# Nanobody recognition of a minor capsid protein

The target was a minor capsid protein, or one domain of it: MNANSPIPVFVLVHNVIVQETHNKSSPANSIYDDNQPTNHEINRVRVQPVNKKELSSQIPTIQGYNYILFIDRINSINQDNYLPQIDDTVIFDGQKHTITQISAVYSLEKEPHHWEVLLT

The starting nanobody, numbered sequentially like the target, was: QVQLQESGGGLVQPGGSLRLSCAASGSHAGDTWWGWYRQAPGKQREPVAISGFMIEMLYAEPVKGRFTISRDNAQNKVYLQMNSLKPEDTAVYYCWLWFNNESEESWGQGTQVTVSS

Structure prediction before any mutation:
């Protein structure tokens, strides 16, 4: 019996920028964009298209996503240790995506094995 | 809950071919990652070829173009076709299956592949 196997690095060929939303409780949020947007670079991730036919029965209330972002706890490089949140923007390949759902996936340890982040 | 049984290993000359087979027993969810790892003597176990639901078939650099993974969902089997084998491919090869829904890995017992003149 072996311990958890992280997602192998050769699968994790993508990089993303996660922009924290400033719409939360900050009174300084505005459309003028004078706030300090916080960008978090996460490297060694996997952005994978979604087969909506197979997933629609599993996530019936969230039908507007097109990608799953996989972030591995061990092999992904998350310099800021920032866990993406619902409504954050993910920039991938020059395109902006909104996070609609985040799932922590567990294995044998208390810490998550990886995260699955649903993107528009 | 899932048990994996590899077969097809053996001794082969350089340039030869082998096809590894892995039979999975028990039920499994559709959201799985699957593939093959290997471990050479004195080395760490390393991934060789991996795929999964909505993931293309991915290969470690030393095996690209020579190895092909595939899956037969009806028979619940995973395969590794190994062509143009080299002495560096000598290792115990392990079938690997990971069930995302149950957060559990399954490993086979391993099958020895030896590439030698």
């Amino acid at each position: 019996m072996n311990a958890n196997s992280p997602i192998p690095v050769f699968v994790l060929v993508h990089n993303v920028i996660v922009q924290e939303t400033h719409n939360k409780s900050s009174p300084a949020n505005s459309i003028y964009d004078d706030n300090q947007p916080t960008n978090h670079e996460i490297n060694r991730v996997r952005v994978q298209p979604v087969n909506k036919k197979e997933l629609s029965s599993q996530i019936p209330t969230i039908q507007g996503y097109n990608y799953i972002l996989f972030i591995d706890r061990i092999n992904s490089i998350n310099q800021d240790n920032y866990l993406p949140q619902i409504d954050d923007t993910v920039i991938f390949d020059g395109q902006k995506h909104t996070i609609t759902q985040i799932s922590a996936v567990y294995s044998l340890e208390k810490e998550p094995h990886h995260w699955e982040v649903l993107l528009t | 809950q899932v048990q994996l049984q590899e077969s097809g290993g053996g001794l082969v000359q350089p340039g030869g071919s082998l096809r590894l087979s892995c039979a999975a027993s028990g039920s499994h969810a559709g959201d799985t990652w699957w593939g093959w790892y290997r471990q050479a003597p004195g080395k760490q176990r390393e991934p060789v070829a991996i795929s999964g639901f909505m993931i293309e078939m991915l290969y470690a650099e030393p095996v690209k173009g020579r190895f092909t993974i595939s899956r037969d969902n009806a028979q619940n089997k995973v395969y590794l076709q190994m062509n143009s084998l080299k002495p560096e491919d000598t290792a115990v090869y392990y079938c690997w299956l990971w069930f995302n829904n149950e957060s559990e890995e399954s490993w086979g017992q391993g099958t020895q592949v030896t590439v030698s003149s």

All structures and effects described here were computed by a predictive model rather than measured.

## 1. M54→E

All told, the M54→E variant was predicted to bind about as well as the starting nanobody, which remained the working design. The starting nanobody had no reliable placement on the target. The new CDR2 glutamate hydrogen-bonded to target N51 and lay against it, without evident benefit.

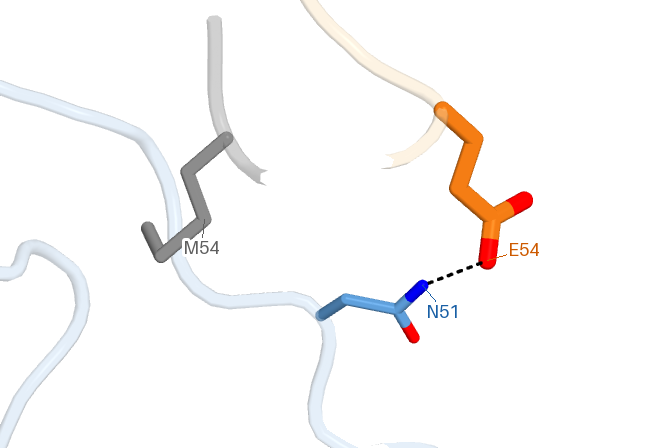
M54→E near target N51, with the old binder laid onto the new pose, the old side chain gray, the new one orange and target residues blue. Dashes in these pictures mark polar contacts in a single prediction; only those that persist from model to model count as bonds in the text.

## 2. E56→D/L58→Y/S103→T

Following E56→D/L58→Y/S103→T, predicted binding was reduced. The replacements shortened an acid and added an aromatic ring in CDR2, and branched a small polar side chain in CDR3. No dependable complex emerged to explain the loss.

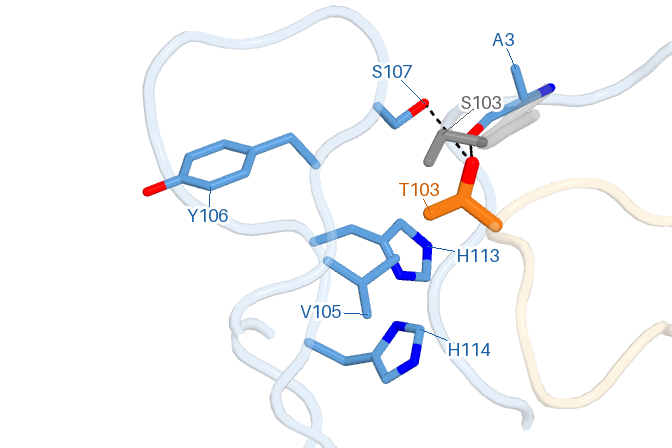
S103→T near target Y106, H113 and H114.

## 3. Y59→H

The change Y59→H made the modelled hold neither tighter nor looser, and was not kept. The smaller ring at this CDR2 position only grazed target F10, suggesting a place at the edge of the interface.

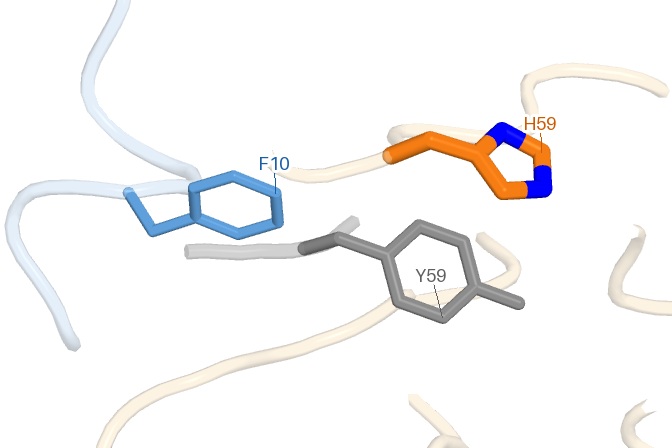
Y59→H beside target F10.

## 4. F53→Q/Y59→R/W98→T

The model indicated that F53→Q/Y59→R/W98→T weakened the interface. Aromatic side chains in CDR2 and CDR3 gave way to polar or charged ones. The lost nonpolar surface may have mattered, but the variant could not be placed reliably.

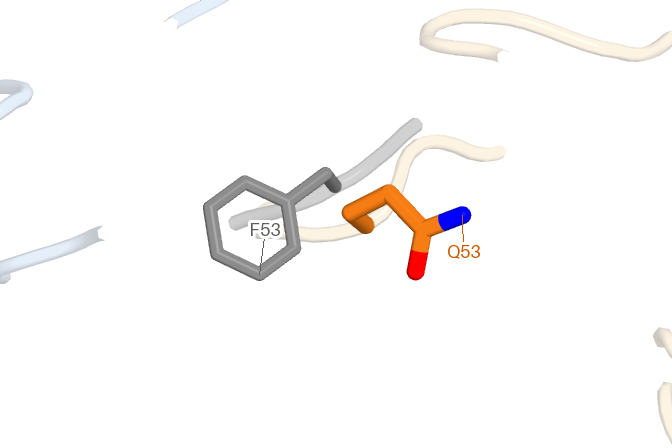
F53→Q, with the old binder laid onto the new pose and no target residue close enough to draw.

## 5. L58→I

For L58→I, the predicted outcome was essentially no change in affinity, and leucine stayed. Isoleucine preserved size and hydrophobicity at this CDR2 position, moving only the branch point. The binding geometry remained uncertain.

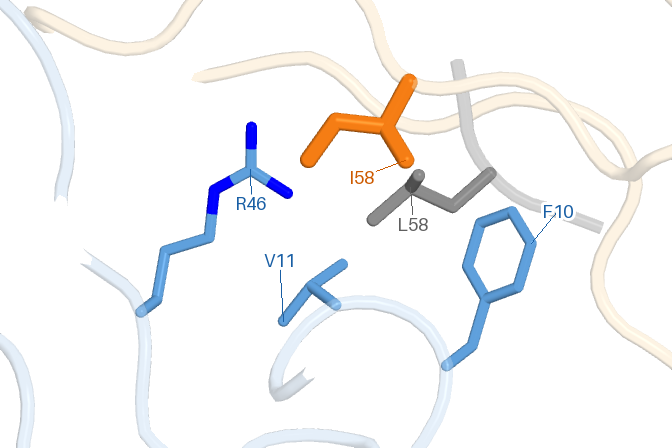
L58→I near target F10, V11 and R46.

## 6. W33→I/I50→Y/E105→S

Built from the working design, the W33→I/I50→Y/E105→S variant was predicted to be the weaker binder. CDR1 lost a large ring, CDR2 gained one and CDR3 lost a negative charge. Without trustworthy contacts, no single replacement could be blamed.

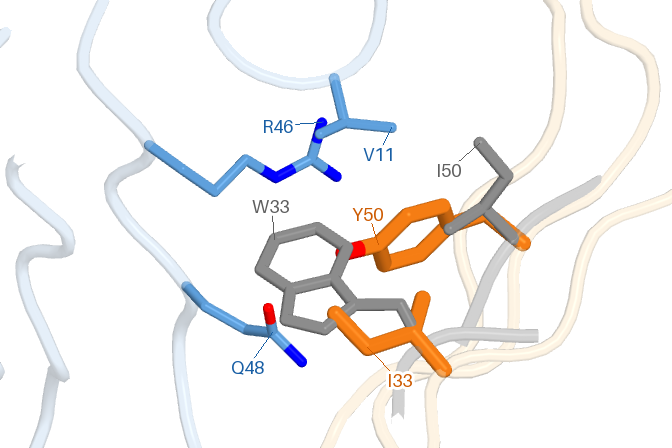
I50→Y and W33→I near target V11, R46 and Q48, with the old binder laid onto the new pose.

## 7. W33→I

On its own, W33→I gave a variant expected to bind more weakly. Isoleucine is hydrophobic but lacks tryptophan's broad face and hydrogen-bond donor. Either might have mattered in CDR1, though the unsettled geometry left this an inference.

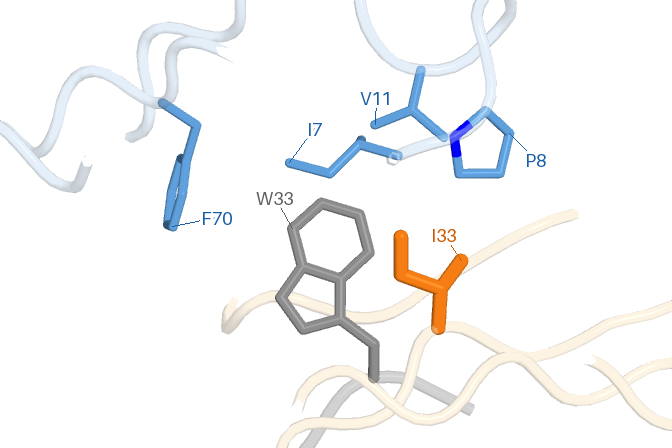
W33→I near target I7, P8, V11 and F70.

## 8. W33→R/I55→L

After W33→R/I55→L, computed binding was reduced. A flexible cation replaced the CDR1 tryptophan, alongside a conservative CDR2 replacement. The result fitted a preference for binder W33, but there were no firm contacts and the effects were not separated.

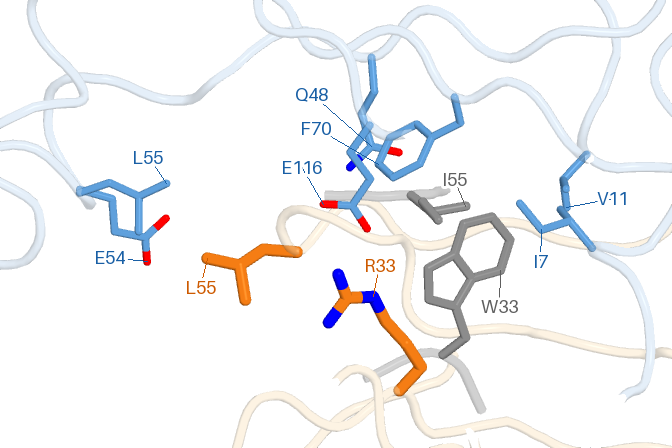
W33→R/I55→L with target residues including I7, Q48, F70 and E116.

## 9. I55→Y/E56→V

The change I55→Y/E56→V loosened the predicted hold on the target. CDR2 gained a bulky ring and exchanged an acid for a nonpolar side chain. The modelled complex was too uncertain to show which mattered.

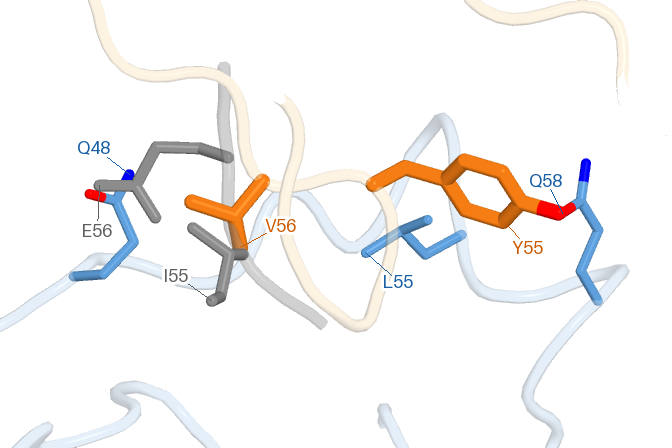
I55→Y/E56→V near target Q48, L55 and Q58, with the old binder laid onto the new pose.

## 10. Y59→W

According to the model, Y59→W weakened the interface, so the starting sequence was still the working design. Histidine had been tolerated here, hinting that tryptophan was too bulky, but no dependable contacts confirmed this.

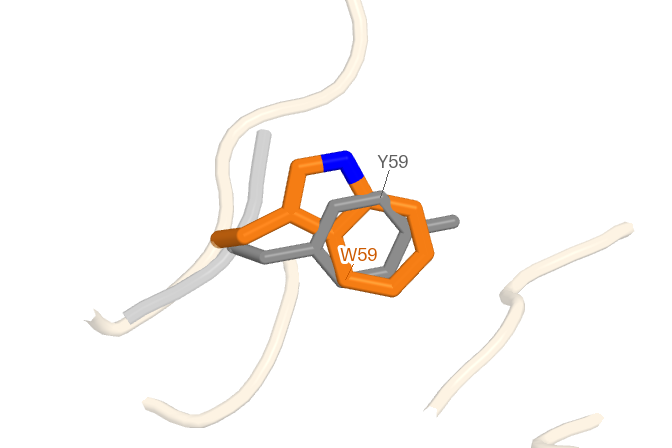
Y59→W, with the old binder laid onto the new pose and no target residue within drawing range.

## 11. M54→E/N100→P

For M54→E/N100→P, the prediction was a gain of affinity, and this variant became the working design. The binder now had a defined position. P100 in CDR3 rested against target F70, and its backbone hydrogen-bonded to target H114. Binder E54 lay near target E54, a normally unfavorable pairing of like charges.

Because M54→E alone had been neutral, the gain pointed to proline, at least in this combination. Its ring plausibly supplied a nonpolar partner for the target's phenylalanine while restraining the loop.

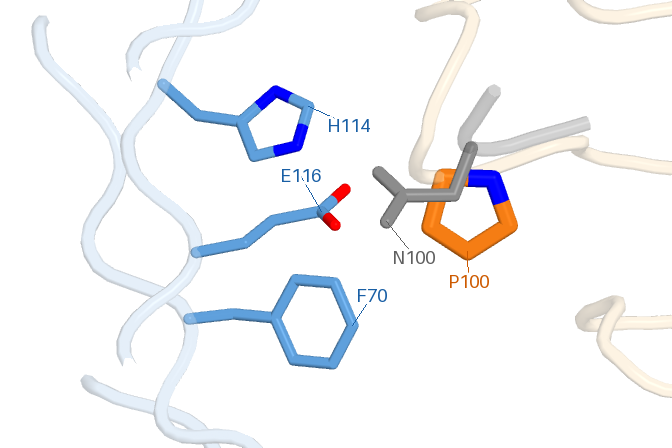
N100→P near target F70, H114 and E116, with the old binder laid onto the new pose.

## 12. G52→R/E56→Q

Made from the new working design, G52→R/E56→Q was predicted to be by far the weaker binder. In CDR2, the G52 backbone had hydrogen-bonded to target Q48, while binder E56 had formed a salt bridge with target R46 and touched target P49. The variant no longer had a reliable placement. Removing an acid and adding a bulky cation probably suited the surroundings of R46 poorly, although neither replacement was tested alone.

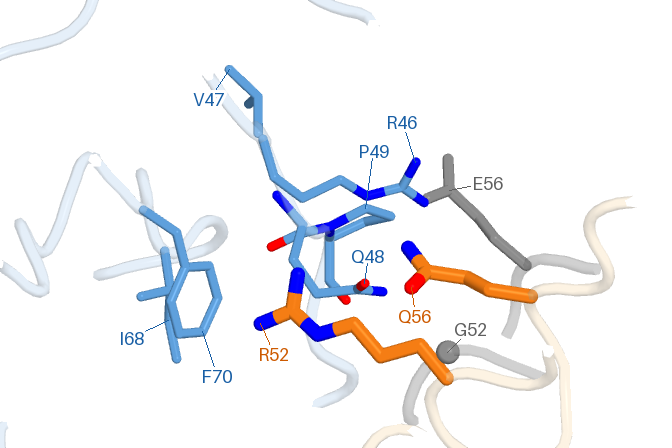
G52→R/E56→Q near target R46, Q48 and P49, with the variant laid onto the earlier design's pose.

## 13. F53→L/Y59→F

Overall, the F53→L/Y59→F variant was computed to bind more weakly. Binder F53 had lain against target Q48 and V50, whereas leucine reached only Q48. Position 59 brushed target F10 with or without its hydroxyl, and binder S103 lost its packing against target H113. None of these changes could be singled out as the cause.

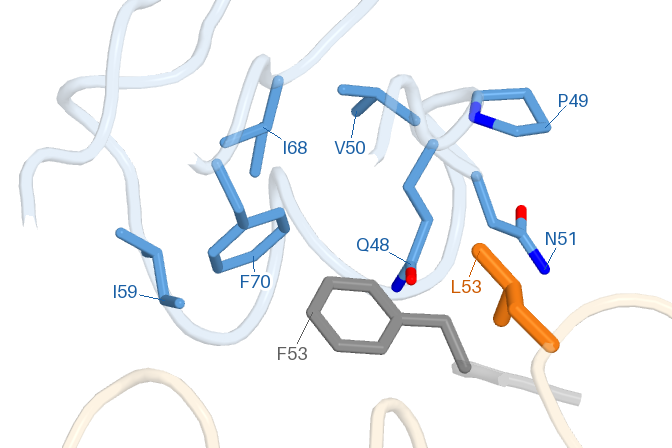
F53→L with target residues including Q48, V50 and F70.

## 14. P100→E/S103→K

Following P100→E/S103→K, predicted binding was sharply reduced. Binder P100 had engaged target F70 and H114, and binder S103 had nestled against target H113 and hydrogen-bonded to it. With both replaced, the complex became ill defined. Longer, charged side chains may have fitted this patch badly, and losing proline may have loosened CDR3.

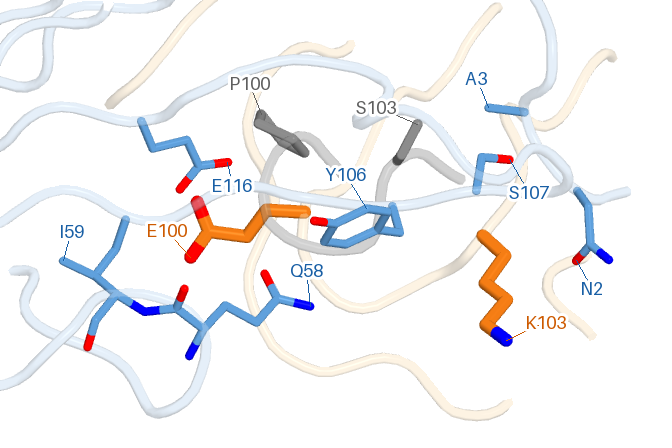
P100→E/S103→K near target A3, Y106 and E116, with the variant laid onto the earlier design's pose.

## 15. E104→D

The change E104→D left the computed hold about the same and was not retained. This CDR3 glutamate had only skimmed target M1, N2 and A3, and the shorter aspartate made no lasting contact. Binder F53 also lost its contact with target V50, at no apparent cost.

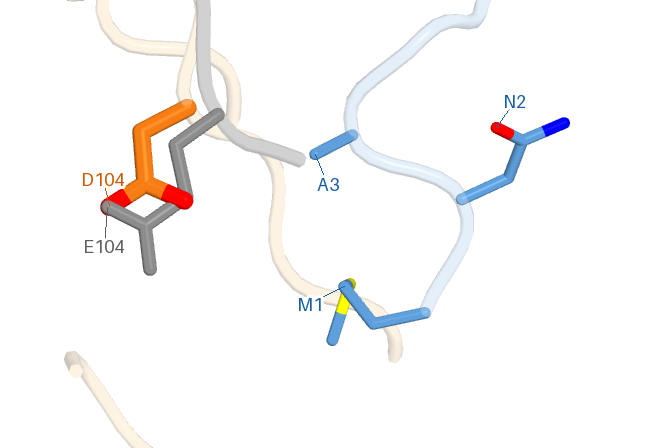
E104→D beside target M1, N2 and A3.

## 16. F53→L

The model found that F53→L alone weakened the interface. Leucine again kept target Q48 and lost V50, while binder E105 gained packing and a hydrogen bond to the backbone of target S5. The contacts did not readily explain the decline, since the previous variant had lost V50 harmlessly.

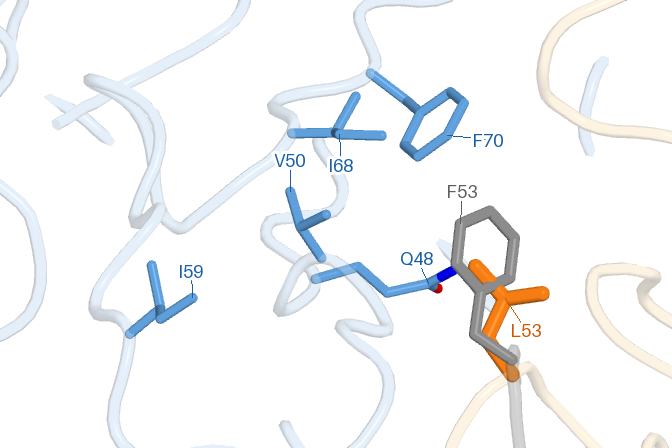
F53→L near target Q48, V50, I59, I68 and F70.

## 17. F53→T

For F53→T, the predicted outcome was higher affinity, and threonine joined the working design. It gave up phenylalanine's packing against target Q48 and V50 for a glancing contact with R46, so added contact was no explanation. A small, polar, β-branched residue may have suited the shape or exposure of CDR2 better than either phenylalanine or leucine.

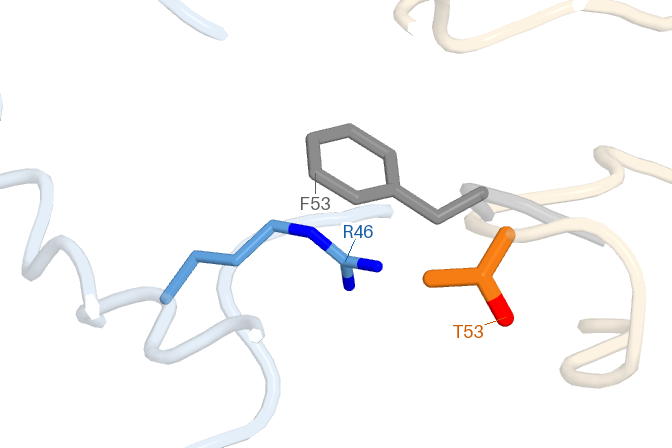
F53→T near target R46, with the old binder laid onto the new pose.

## 18. G52→L/L58→E/S103→A

Built from that working design, G52→L/L58→E/S103→A was predicted to be the stronger binder, and all three replacements were carried forward. Binder G52 had scarcely met target R46 and Q48, whereas leucine settled against V11 and R46. Binder L58 had contacted target F10, V11 and V13. Glutamate kept F10 and V13, and both lay against R46 and formed a salt bridge with it. Binder A103 stayed against target H113 without serine's hydrogen bond.

Elsewhere, binder W98 exchanged target S5 and P8 for H114, binder W33 lost target R46, and binder E56 regained target P49. The E54 residues of the two chains again lay close. Covering target V11 from position 52 while pairing R46 with another acid was a plausible benefit, but the gain belonged to the set.

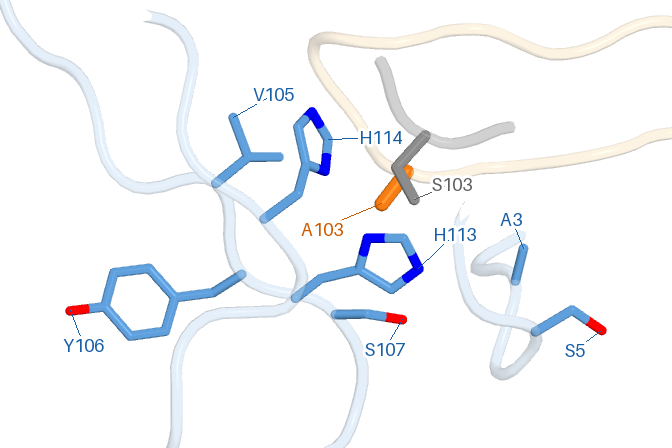
S103→A with target residues including V105, H113 and H114.

## 19. G30→S

All told, the G30→S variant was expected to bind much as the working design did, and glycine stayed. Neither residue at this CDR1 position made persistent contact with the target. The close approach between binder E54 and target E54 disappeared without a detectable benefit.

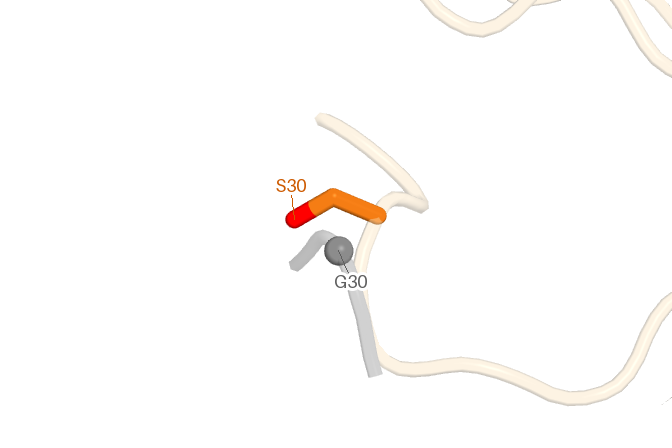
G30→S, with no target residue near enough to draw.

## The resulting design and the target's preferences

The best design carried G52→L/F53→T/M54→E/L58→E/N100→P/S103→A. It was predicted to bind far better than the starting nanobody, through a confidently modelled interface.

Its sequence was: QVQLQESGGGLVQPGGSLRLSCAASGSHAGDTWWGWYRQAPGKQREPVAISLTEIEMEYAEPVKGRFTISRDNAQNKVYLQMNSLKPEDTAVYYCWLWFPNEAEESWGQGTQVTVSS

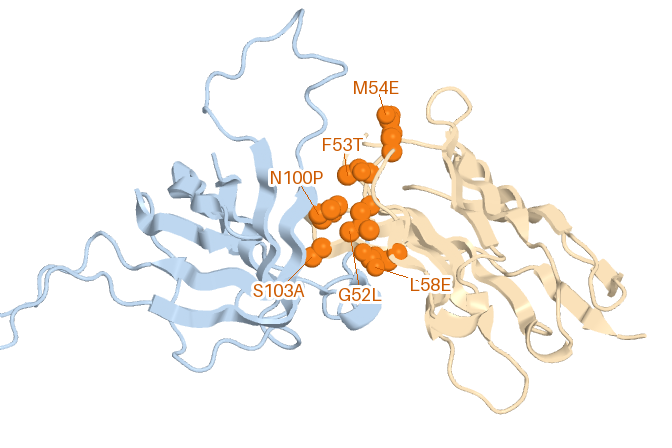
The whole final complex, with the target pale blue, the binder pale orange and side chains that differ from the start as orange spheres.

The predictions favored nonpolar cover for target I7, P8, F10 and V11, supplied by binder W33, I50, L52, W96, W98 and framework P47. Binder W33 also met target F70 and hydrogen-bonded to Q48, and every variant that replaced it fared worse.

In CDR2, they favored acids at 56 and 58 to pair with target R46, together with leucine at 52. Threonine at 53, which finally rested against target Q48, was preferred to phenylalanine or leucine. In CDR3, the favored arrangement placed proline at 100 against target F70 and H114, a small residue at 103 against target H113, and binder E105 in a hydrogen bond with target S5.

Binder positions 30, 54 and 104 tolerated the replacements tried. The predictions argued against losing binder W33 and against leucine at 53 or tryptophan at 59. They argued most strongly against two paired changes: adding a cation while removing an acid near target R46, and placing long, charged side chains at binder positions 100 and 103.